The target was a DUF2511 domain-containing protein from the cyanobacterium Gloeobacter, possibly a single domain of it.

Target sequence: MMRTWINSLVLLSVVGATVVGCSSGPKIEGRVVKQEARKVDFGASWPFTVDKGDLACINGSQLVFIARGRAYALNEAAARKFDPIDSIQADDPDLERAKQGIKMPLDAFIDKGRQLCSQSY

The binder was a 120-residue nanobody, numbered here sequentially along its chain rather than by an antibody scheme.

Starting design: QVQLQESGGGLVQAGGSLRLSCAASGSIFSILRVDWDRQAPGKQRELVATIYDFGLIIYADSVKGRFTISRDNAKNTVYLQMNSLKPEDTAVYYCNALIEVPGRPPQRYWGQGTQVTVSS

The predicted pose of the binder on its target:
């Protein structure tokens, strides 16, 4: 059963709170918008063999994952300039599928990256 | 046509410094990315540093804080400043670049390599 909530408009101004030292939000430097991504925060759909890295959107459309001293392409727009993701993509958790060379899907991670691109304007 | 020329290698004592240069020449529309790789005897080639046209710089963990990649766009030249050198840094250093020439998709070009030897 879904209900619309009556919002207490007066009390919900916490979004504008000053946050010193909080690094959960994206960082913007020129044409690059990036944010740290960690396996522990992402959950079971984490598709990489490394436990953390930087998710970055470049020029509003190129998605990359930065880890182990490399920037890996997550989408077609990035593929011409950045490294293939294959070397750090984890195997599928199903042992039979992993034996066939099937890798963890990137879809959930790419969807998160598209949200980052929309913040760059 | 497009050529990459490395320079600046040599013999240096541990703790010393060297600056490598990678100069690109020919019909160049843009240089999208320049990598420095190295290969020590009996080891696999490894990526050392990358600089992209939009300014992103990435270092291998083994050189972070000691090496600095930079570029001079007017000269189509990329530099690798190597400080606090260790014997483990002994290798042939290669530059390679993803370069766009007029009328063609971007392609990779490689230099011939320059030897860096760090004595203990």
């Amino acid at each position: 059963m879904m209900r619309t909530w009556i919002n207490s408009l007066v009390l919900l101004s916490v979004v504008g709170a000053t946050v010193v030292g909080c690094s959960s939000g994206p960082k913007i430097e020129g044409r690059v918008v990036k944010q740290e991504a960690r396996k522990v925060d992402f959950g079971a759909s984490w598709p990489f063999t490394v436990d953390k890295g930087d998710l970055a959107c470049i020029n509003g459309s190129q998605l990359v994952f930065i880890a182990r001293g490399r920037a890996y392409a997550l989408n077609e727009a990035a593929a011409r300039k950045f490294d293939p993701i294959d070397s750090i993509q984890a195997d599928d958790p199903d042992l039979e599928r992993a034996k066939q060379g099937i890798k963890m899907p990137l879809d959930a991670f790419i969807d998160k990256g598209r949200q980052l691109c929309s913040q760059s304007y | 046509q497009v050529q990459l020329q490395e320079s600046g290698g040599g013999l240096v004592q541990a703790g010393g410094s060297l600056r490598l240069s990678c100069a690109a020449s020919g019909s160049i529309f843009s240089i999208l990315r320049v990598d420095w790789d190295r290969q020590a005897p009996g080891k696999q080639r490894e990526l050392v540093a990358t600089i992209y046209d939009f300014g992103l710089i990435i270092y291998a963990d083994s050189v972070k804080g000691r090496f600095t990649i930079s570029r001079d766009n007017a000269k189509n030249t990329v530099y690798l400043q190597m400080n606090s050198l260790k014997p483990e840094d002994t290798a042939v250093y290669y530059c390679n670049a993803l370069i766009e020439v007029p009328g063609r998709p971007p392609q990779r070009y490689w230099g011939q390599g320059t030897q860096v030897t760090v004595s203990s």

The target site combined strand residues V32, I58, R70 and A71 with loop residues G69, R80, K81, F82 and D83. Binder R33, in CDR1, formed a salt bridge with target D83 and a hydrogen bond to the backbone of K81, despite lying near the like-charged R70. In the binder's CDR2, D53 paired with K81, Y52 lay against K81 and F82, F54 met target V32, I58 and F82, and binder I58 covered G69, R70 and A71. Framework residue L47 rested on target R70.

All structures and binding effects described here were computed, and none was measured. Each round was compared with the reference, the best design up to that point, initially the starting design.

Round 1 combined R33D in CDR1 with L98F in CDR3, and the variant ranked far worse. No reliable pose emerged. Aspartate would put a negative charge where R33 had paired with target D83, a plausible source of repulsion. However, L98, which had grazed target R80 and K81, was enlarged at the same time, so the effects could not be separated.

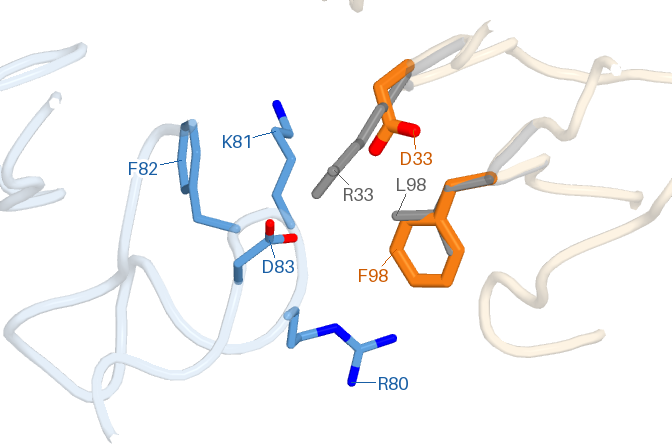
R33D and L98F overlaid on the reference pose near target R80, K81, F82 and D83, with old side chains gray, new ones orange and target residues blue. In every panel, a dashed line is a polar contact in that particular model; some don't hold up in repeat predictions, and the text doesn't count them.

In round 2, R33K with P106K in CDR3 gave a much poorer predicted binder, which could not be placed with confidence. Lysine kept the charge of R33 but lacked the guanidinium group that can engage a carboxylate and a backbone carbonyl together. The other new lysine replaced a proline that had brushed target R80, possibly adding repulsion.

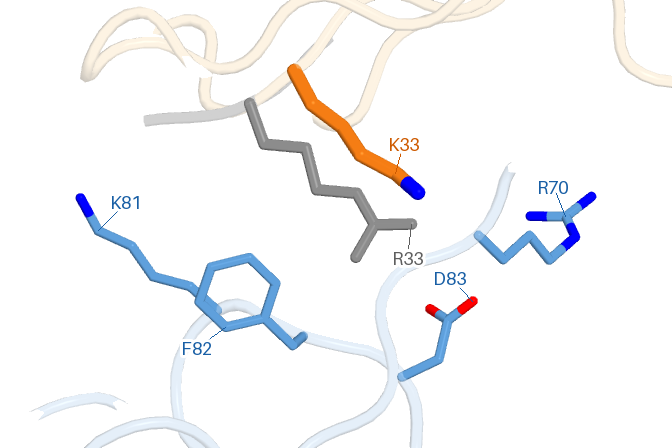
R33K beside target R70, K81, F82 and D83.

Round 3 paired L32V in CDR1 with L98I and underperformed badly in silico. Both leucines had only skimmed target K81, and L98 also R80, so their contacts did not explain why the pose became uncertain. Branching at the beta carbon may have strained either loop.

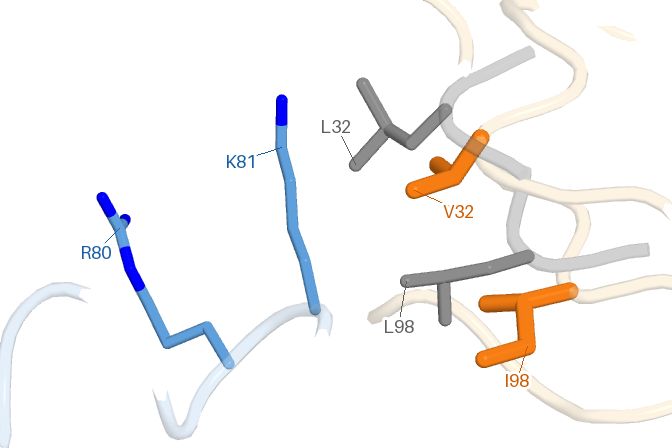
L32V and L98I near target R80 and K81.

The round 4 variant, R33H with F54W, was predicted to bind far worse and had no dependable pose. Histidine, shorter and mostly neutral, was unlikely to maintain the salt bridge to target D83. Tryptophan also added bulk where F54 already met target V32, I58 and F82.

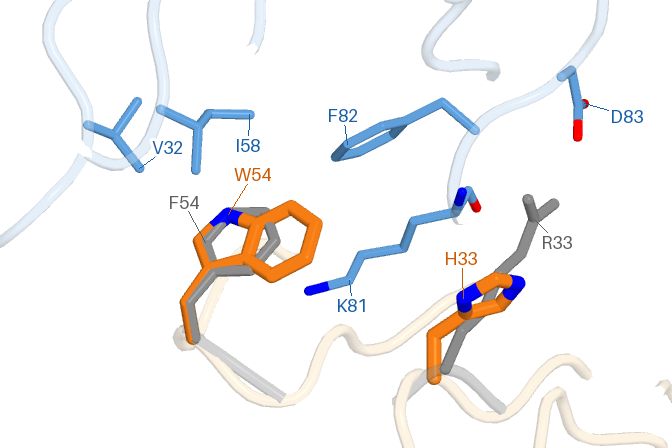
R33H and F54W overlaid on the reference pose, with target V32, I58, K81, F82 and D83.

Round 5 introduced R33P and binder I58M, which together ranked much worse. The complex could not be modelled convincingly. Proline could supply neither of the polar bonds made by R33 and might distort CDR1, while a flexible methionine might sit less firmly on target G69, R70 and A71.

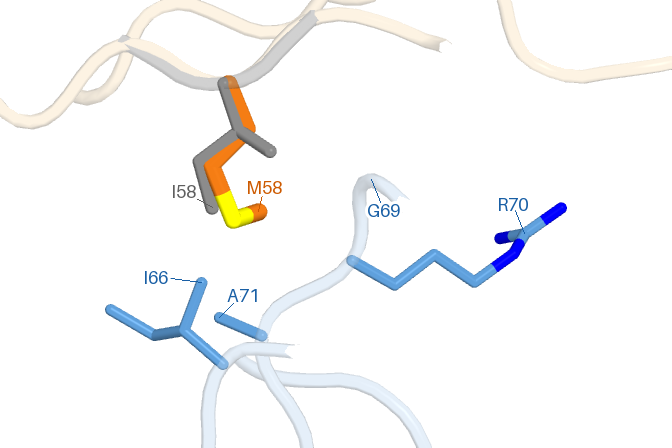
Binder I58M overlaid on the reference pose, with target I66, G69, R70 and A71.

Y52K, tested alone in round 6, produced a far poorer predicted binder with no settled pose. The tyrosine ring had lain against target K81 and F82. Lysine removed that broad surface and would bring a positive charge toward K81, suggesting that this position suited an aromatic residue.

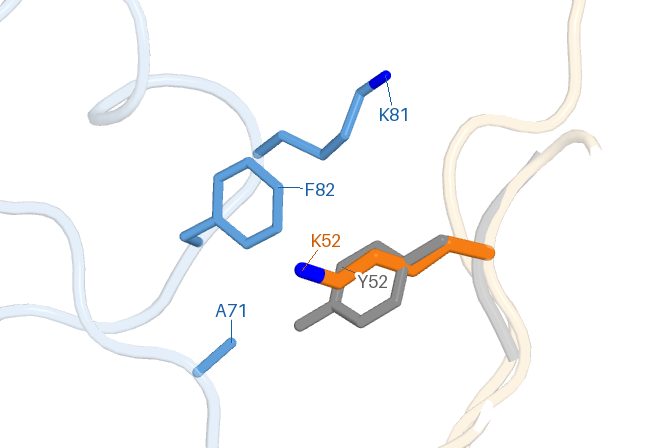
Y52K overlaid on the reference pose near target A71, K81 and F82.

Round 7 joined R33H to P106D and underperformed severely in silico, again without a trustworthy pose. Aspartate might in principle have complemented target R80, but any benefit did not offset the probable loss of the R33 bonds to K81 and D83. Every R33 replacement had fared badly, although always alongside a second substitution.

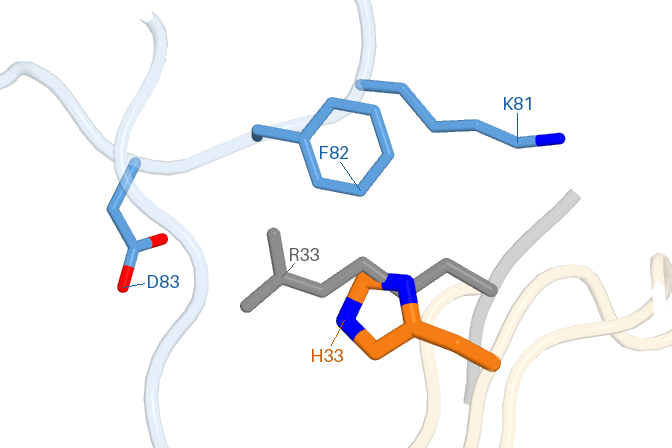
R33H beside target K81, F82 and D83.

In round 8, the CDR3 substitution R108H ranked worse. Neither residue made a consistent contact with the target, yet the pose shifted and binder I58 lost its contact with target A71. The effect was presumably indirect, perhaps through loop shape or overall charge.

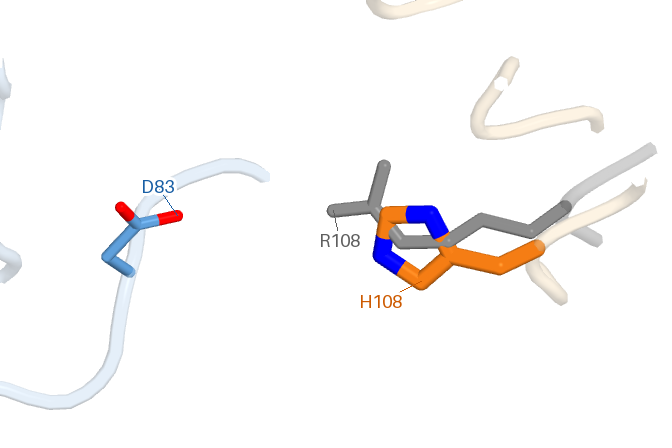
R108H, shown with target D83.

Round 9 tested F54A, which outperformed the reference in silico. Phenylalanine had pressed against target V32, I58 and F82, whereas alanine only grazed V32, I58 and N59. Its neighbors in the binder gained contacts, however: Y52 reached target A71, and L56 settled against V32 and I66. Removing the ring apparently let CDR2 as a whole seat better. F54A was carried forward in the new reference.

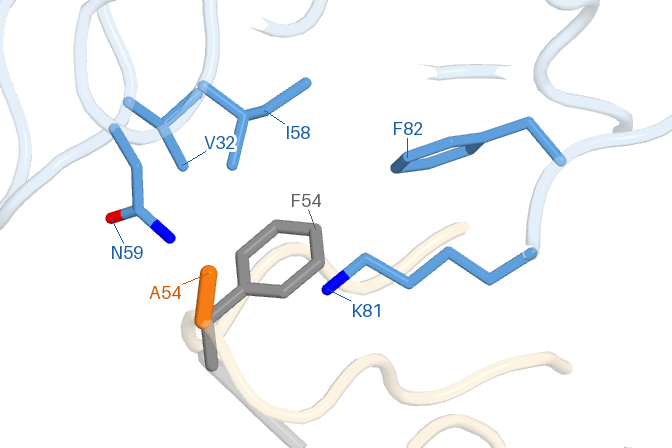
F54A among target V32, I58, N59, K81 and F82.

In round 10, A54L with L98W was predicted to bind much worse. Leucine made fuller contact than alanine, lying against target R31, I58 and N59, and binder L56 reached F82. But the pose shifted, and tryptophan lost the contact with target K81 that L98 made in the reference. Added bulk at either position may have displaced the binder.

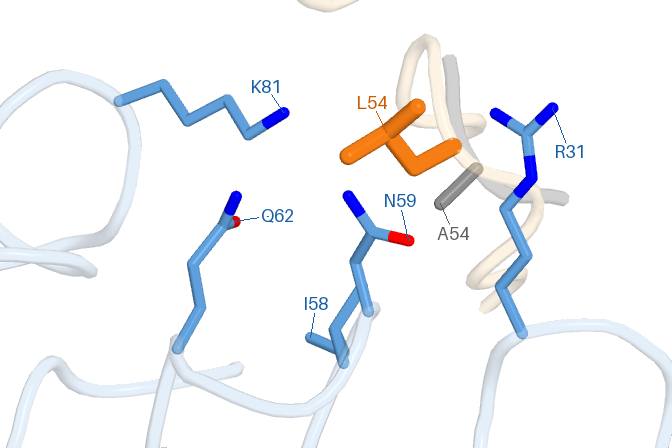
A54L near target R31, I58, N59, Q62 and K81.

Round 11 combined Y52K and D53S, and the variant ranked far worse. It adopted a different pose, in which K52 formed a salt bridge with target D107 and S53 had no lasting partner. The aromatic contacts with target A71, K81 and F82 and the salt bridge to K81 were gone, and the new ion pair evidently did not compensate.

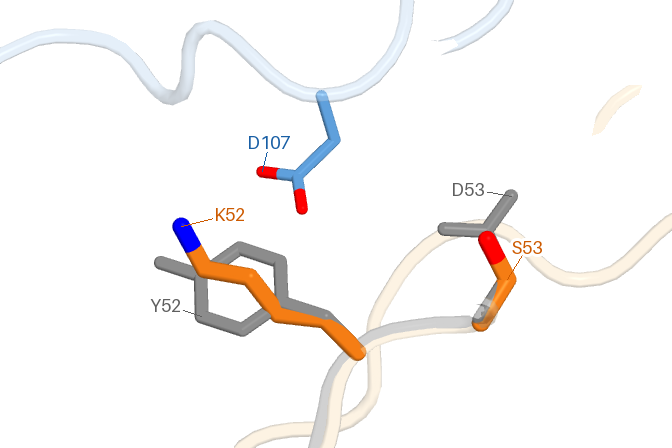
Y52K and D53S with target D107, the reference superimposed on the variant's pose.

Round 12 brought together L32S and binder I58L and yielded a better predicted binder. Serine sat against target K81, which leucine had only skimmed, while L58 covered the same I66, G69, R70 and A71 as isoleucine had. Binder Y52 gave up its contact with A71, as did L56 with V32. A smaller residue 32 may have allowed a closer approach to K81, or leucine may have fitted its patch better, but neither was tested alone. Both substitutions joined F54A in the reference.

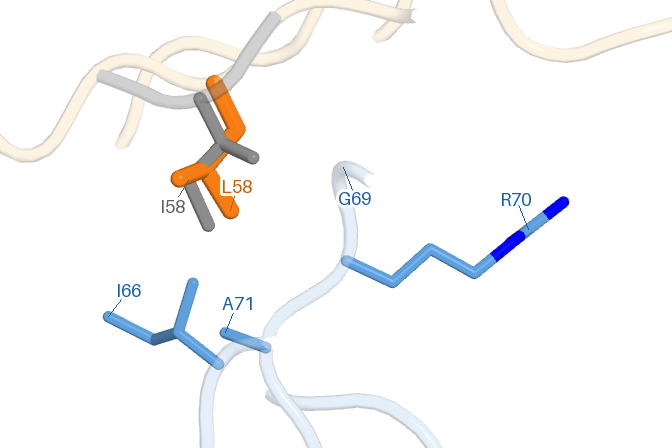
Binder I58L against target I66, G69, R70 and A71.

In round 13, the CDR3 pair L98W and P105Y underperformed in silico. Tryptophan kept the contact with target K81, and tyrosine reached R80 from a position that had made no regular contact. Meanwhile binder S32 lost K81 and L58 lost I66, suggesting that a bulkier CDR3 gained at the edge while loosening the fit elsewhere.

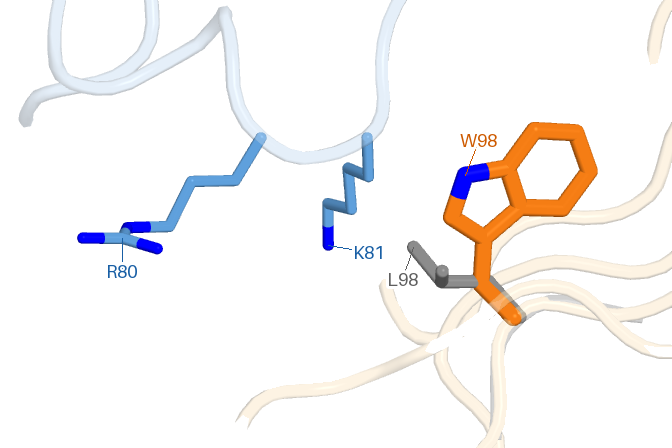
L98W beside target R80 and K81.

The round 14 variant, D53S with A54M, was a far poorer predicted binder and lacked a credible pose. Serine could not preserve the salt bridge to target K81, and methionine put a long side chain where alanine had lightly touched V32, I58 and N59. Either could have been responsible.

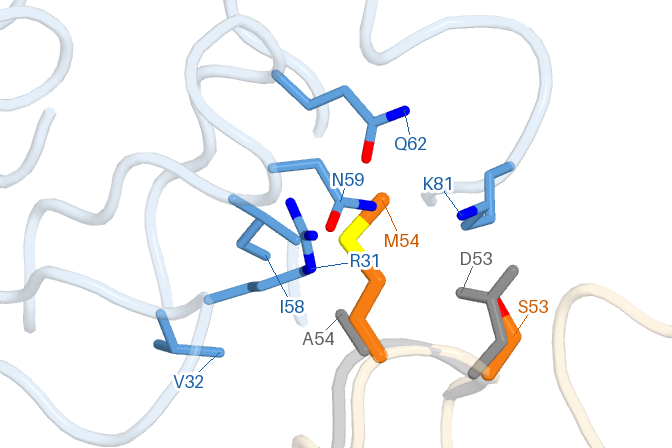
D53S and A54M overlaid on the reference pose, with target R31, V32, I58, N59, Q62 and K81.

Round 15 made the CDR2 substitutions L58K and Y59S and ranked much worse, leaving the pose unresolved. Lysine would place a charge where leucine had covered target I66, G69, R70 and A71, a largely nonpolar surface that also carried a positive charge. Y59 had scarcely touched target G69, but its ring may have supported the binder's own structure.

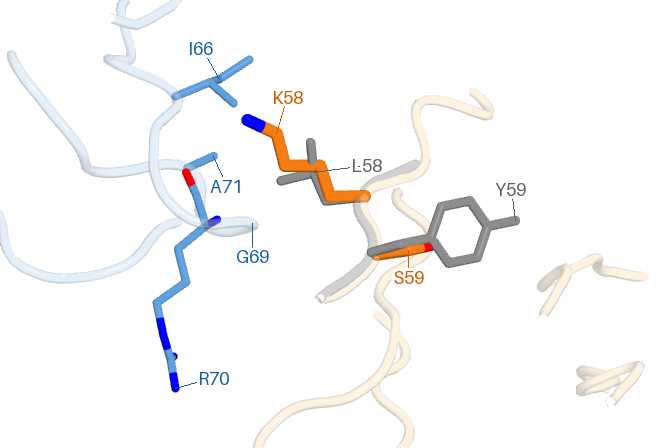
L58K and Y59S overlaid on the reference pose near target I66, G69, R70 and A71.

A54V, in round 16, ranked about level with the reference. Valine rested on target I58, replacing alanine's glancing contacts with V32, I58 and N59. The position thus appeared to tolerate a modest increase in size without profiting from it, and alanine was retained.

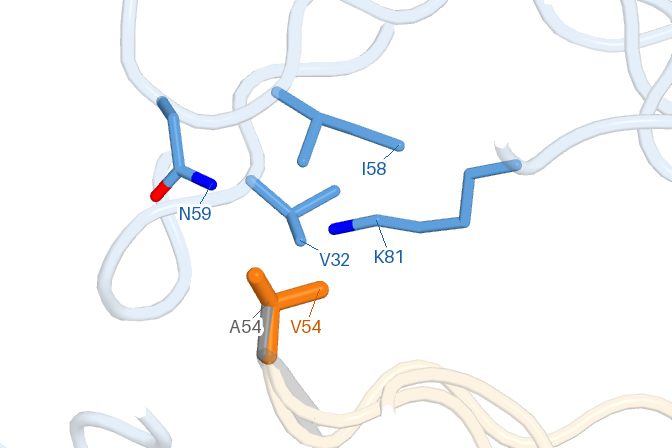
A54V near target V32, I58, N59 and K81, with the reference superimposed on the variant's pose.

In round 17, L56M in CDR2 was predicted to bind far worse, with no reliable placement on the target. Leucine had nestled against target I66. Methionine is similarly hydrophobic but unbranched and more flexible, so shape may have mattered, though the contacts did not account for so large an effect.

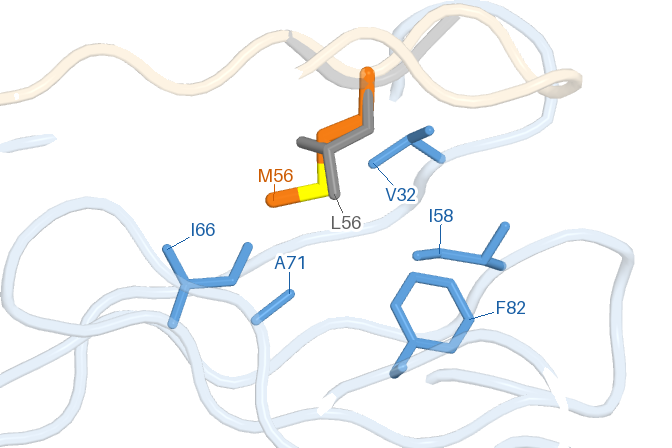
L56M overlaid on the reference pose among target V32, I58, I66, A71 and F82.

Round 18 tested Y52F, which performed about the same as the reference in silico. Phenylalanine kept the contacts with target K81 and F82, and binder P106 came to rest on R80. Taken with Y52K, this suggested that the ring mattered and the hydroxyl did not. Tyrosine was retained.

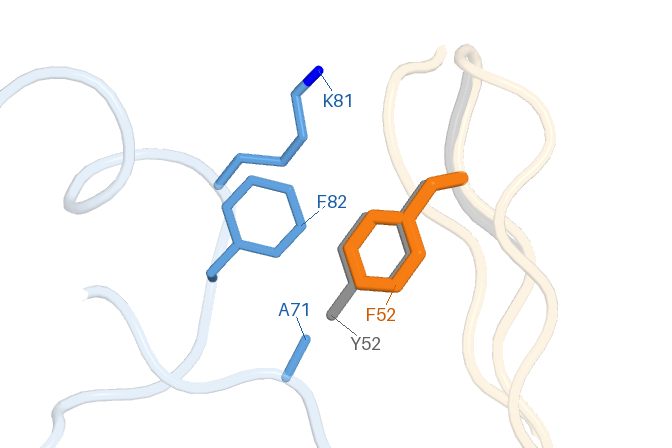
Y52F beside target A71, K81 and F82.

The best design overall was the round 12 variant, carrying L32S, F54A and I58L. It ranked far better than the starting design, and its interface was predicted with confidence.

Final design: QVQLQESGGGLVQAGGSLRLSCAASGSIFSISRVDWDRQAPGKQRELVATIYDAGLILYADSVKGRFTISRDNAKNTVYLQMNSLKPEDTAVYYCNALIEVPGRPPQRYWGQGTQVTVSS

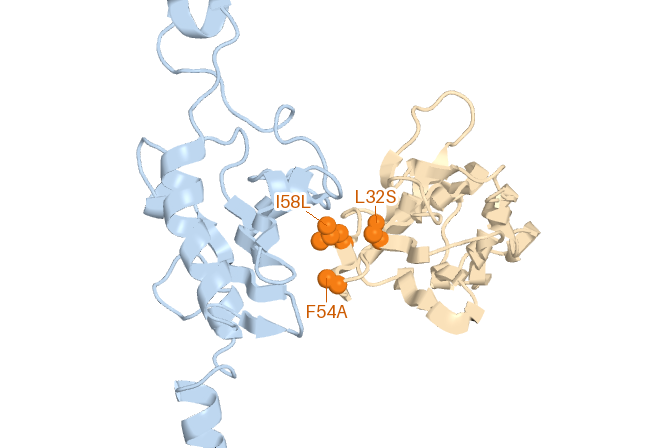
The whole final complex, with the target pale blue, the binder pale orange and the side chains that differ from the start as orange spheres.

For this target, the predictions favored a binder that gripped the loop from K81 to D83. Binder R33 bonded to D83 and the K81 backbone, D53 supplied a negative charge for K81, and an aromatic ring at position 52, tyrosine or phenylalanine, covered K81 and F82. Binder S32 and L98 also lay against K81. Beside this loop, the predictions favored leucines: L56 on target I66, L58 across I66, G69, R70 and A71, and the unvaried L47 on R70. Position 54 did best with a small residue, alanine or valine.

The predictions disfavored lysine at binder position 52, methionine at 56, histidine at 108 and large side chains at 54. Replacing R33 or D53, charging position 58 and enlarging position 98 also looked unfavorable, although that evidence came only from paired substitutions. Overall, they favored matched charges around target K81 and D83 and compact hydrophobic side chains on the adjoining strands, over added bulk that merely touched more of the target.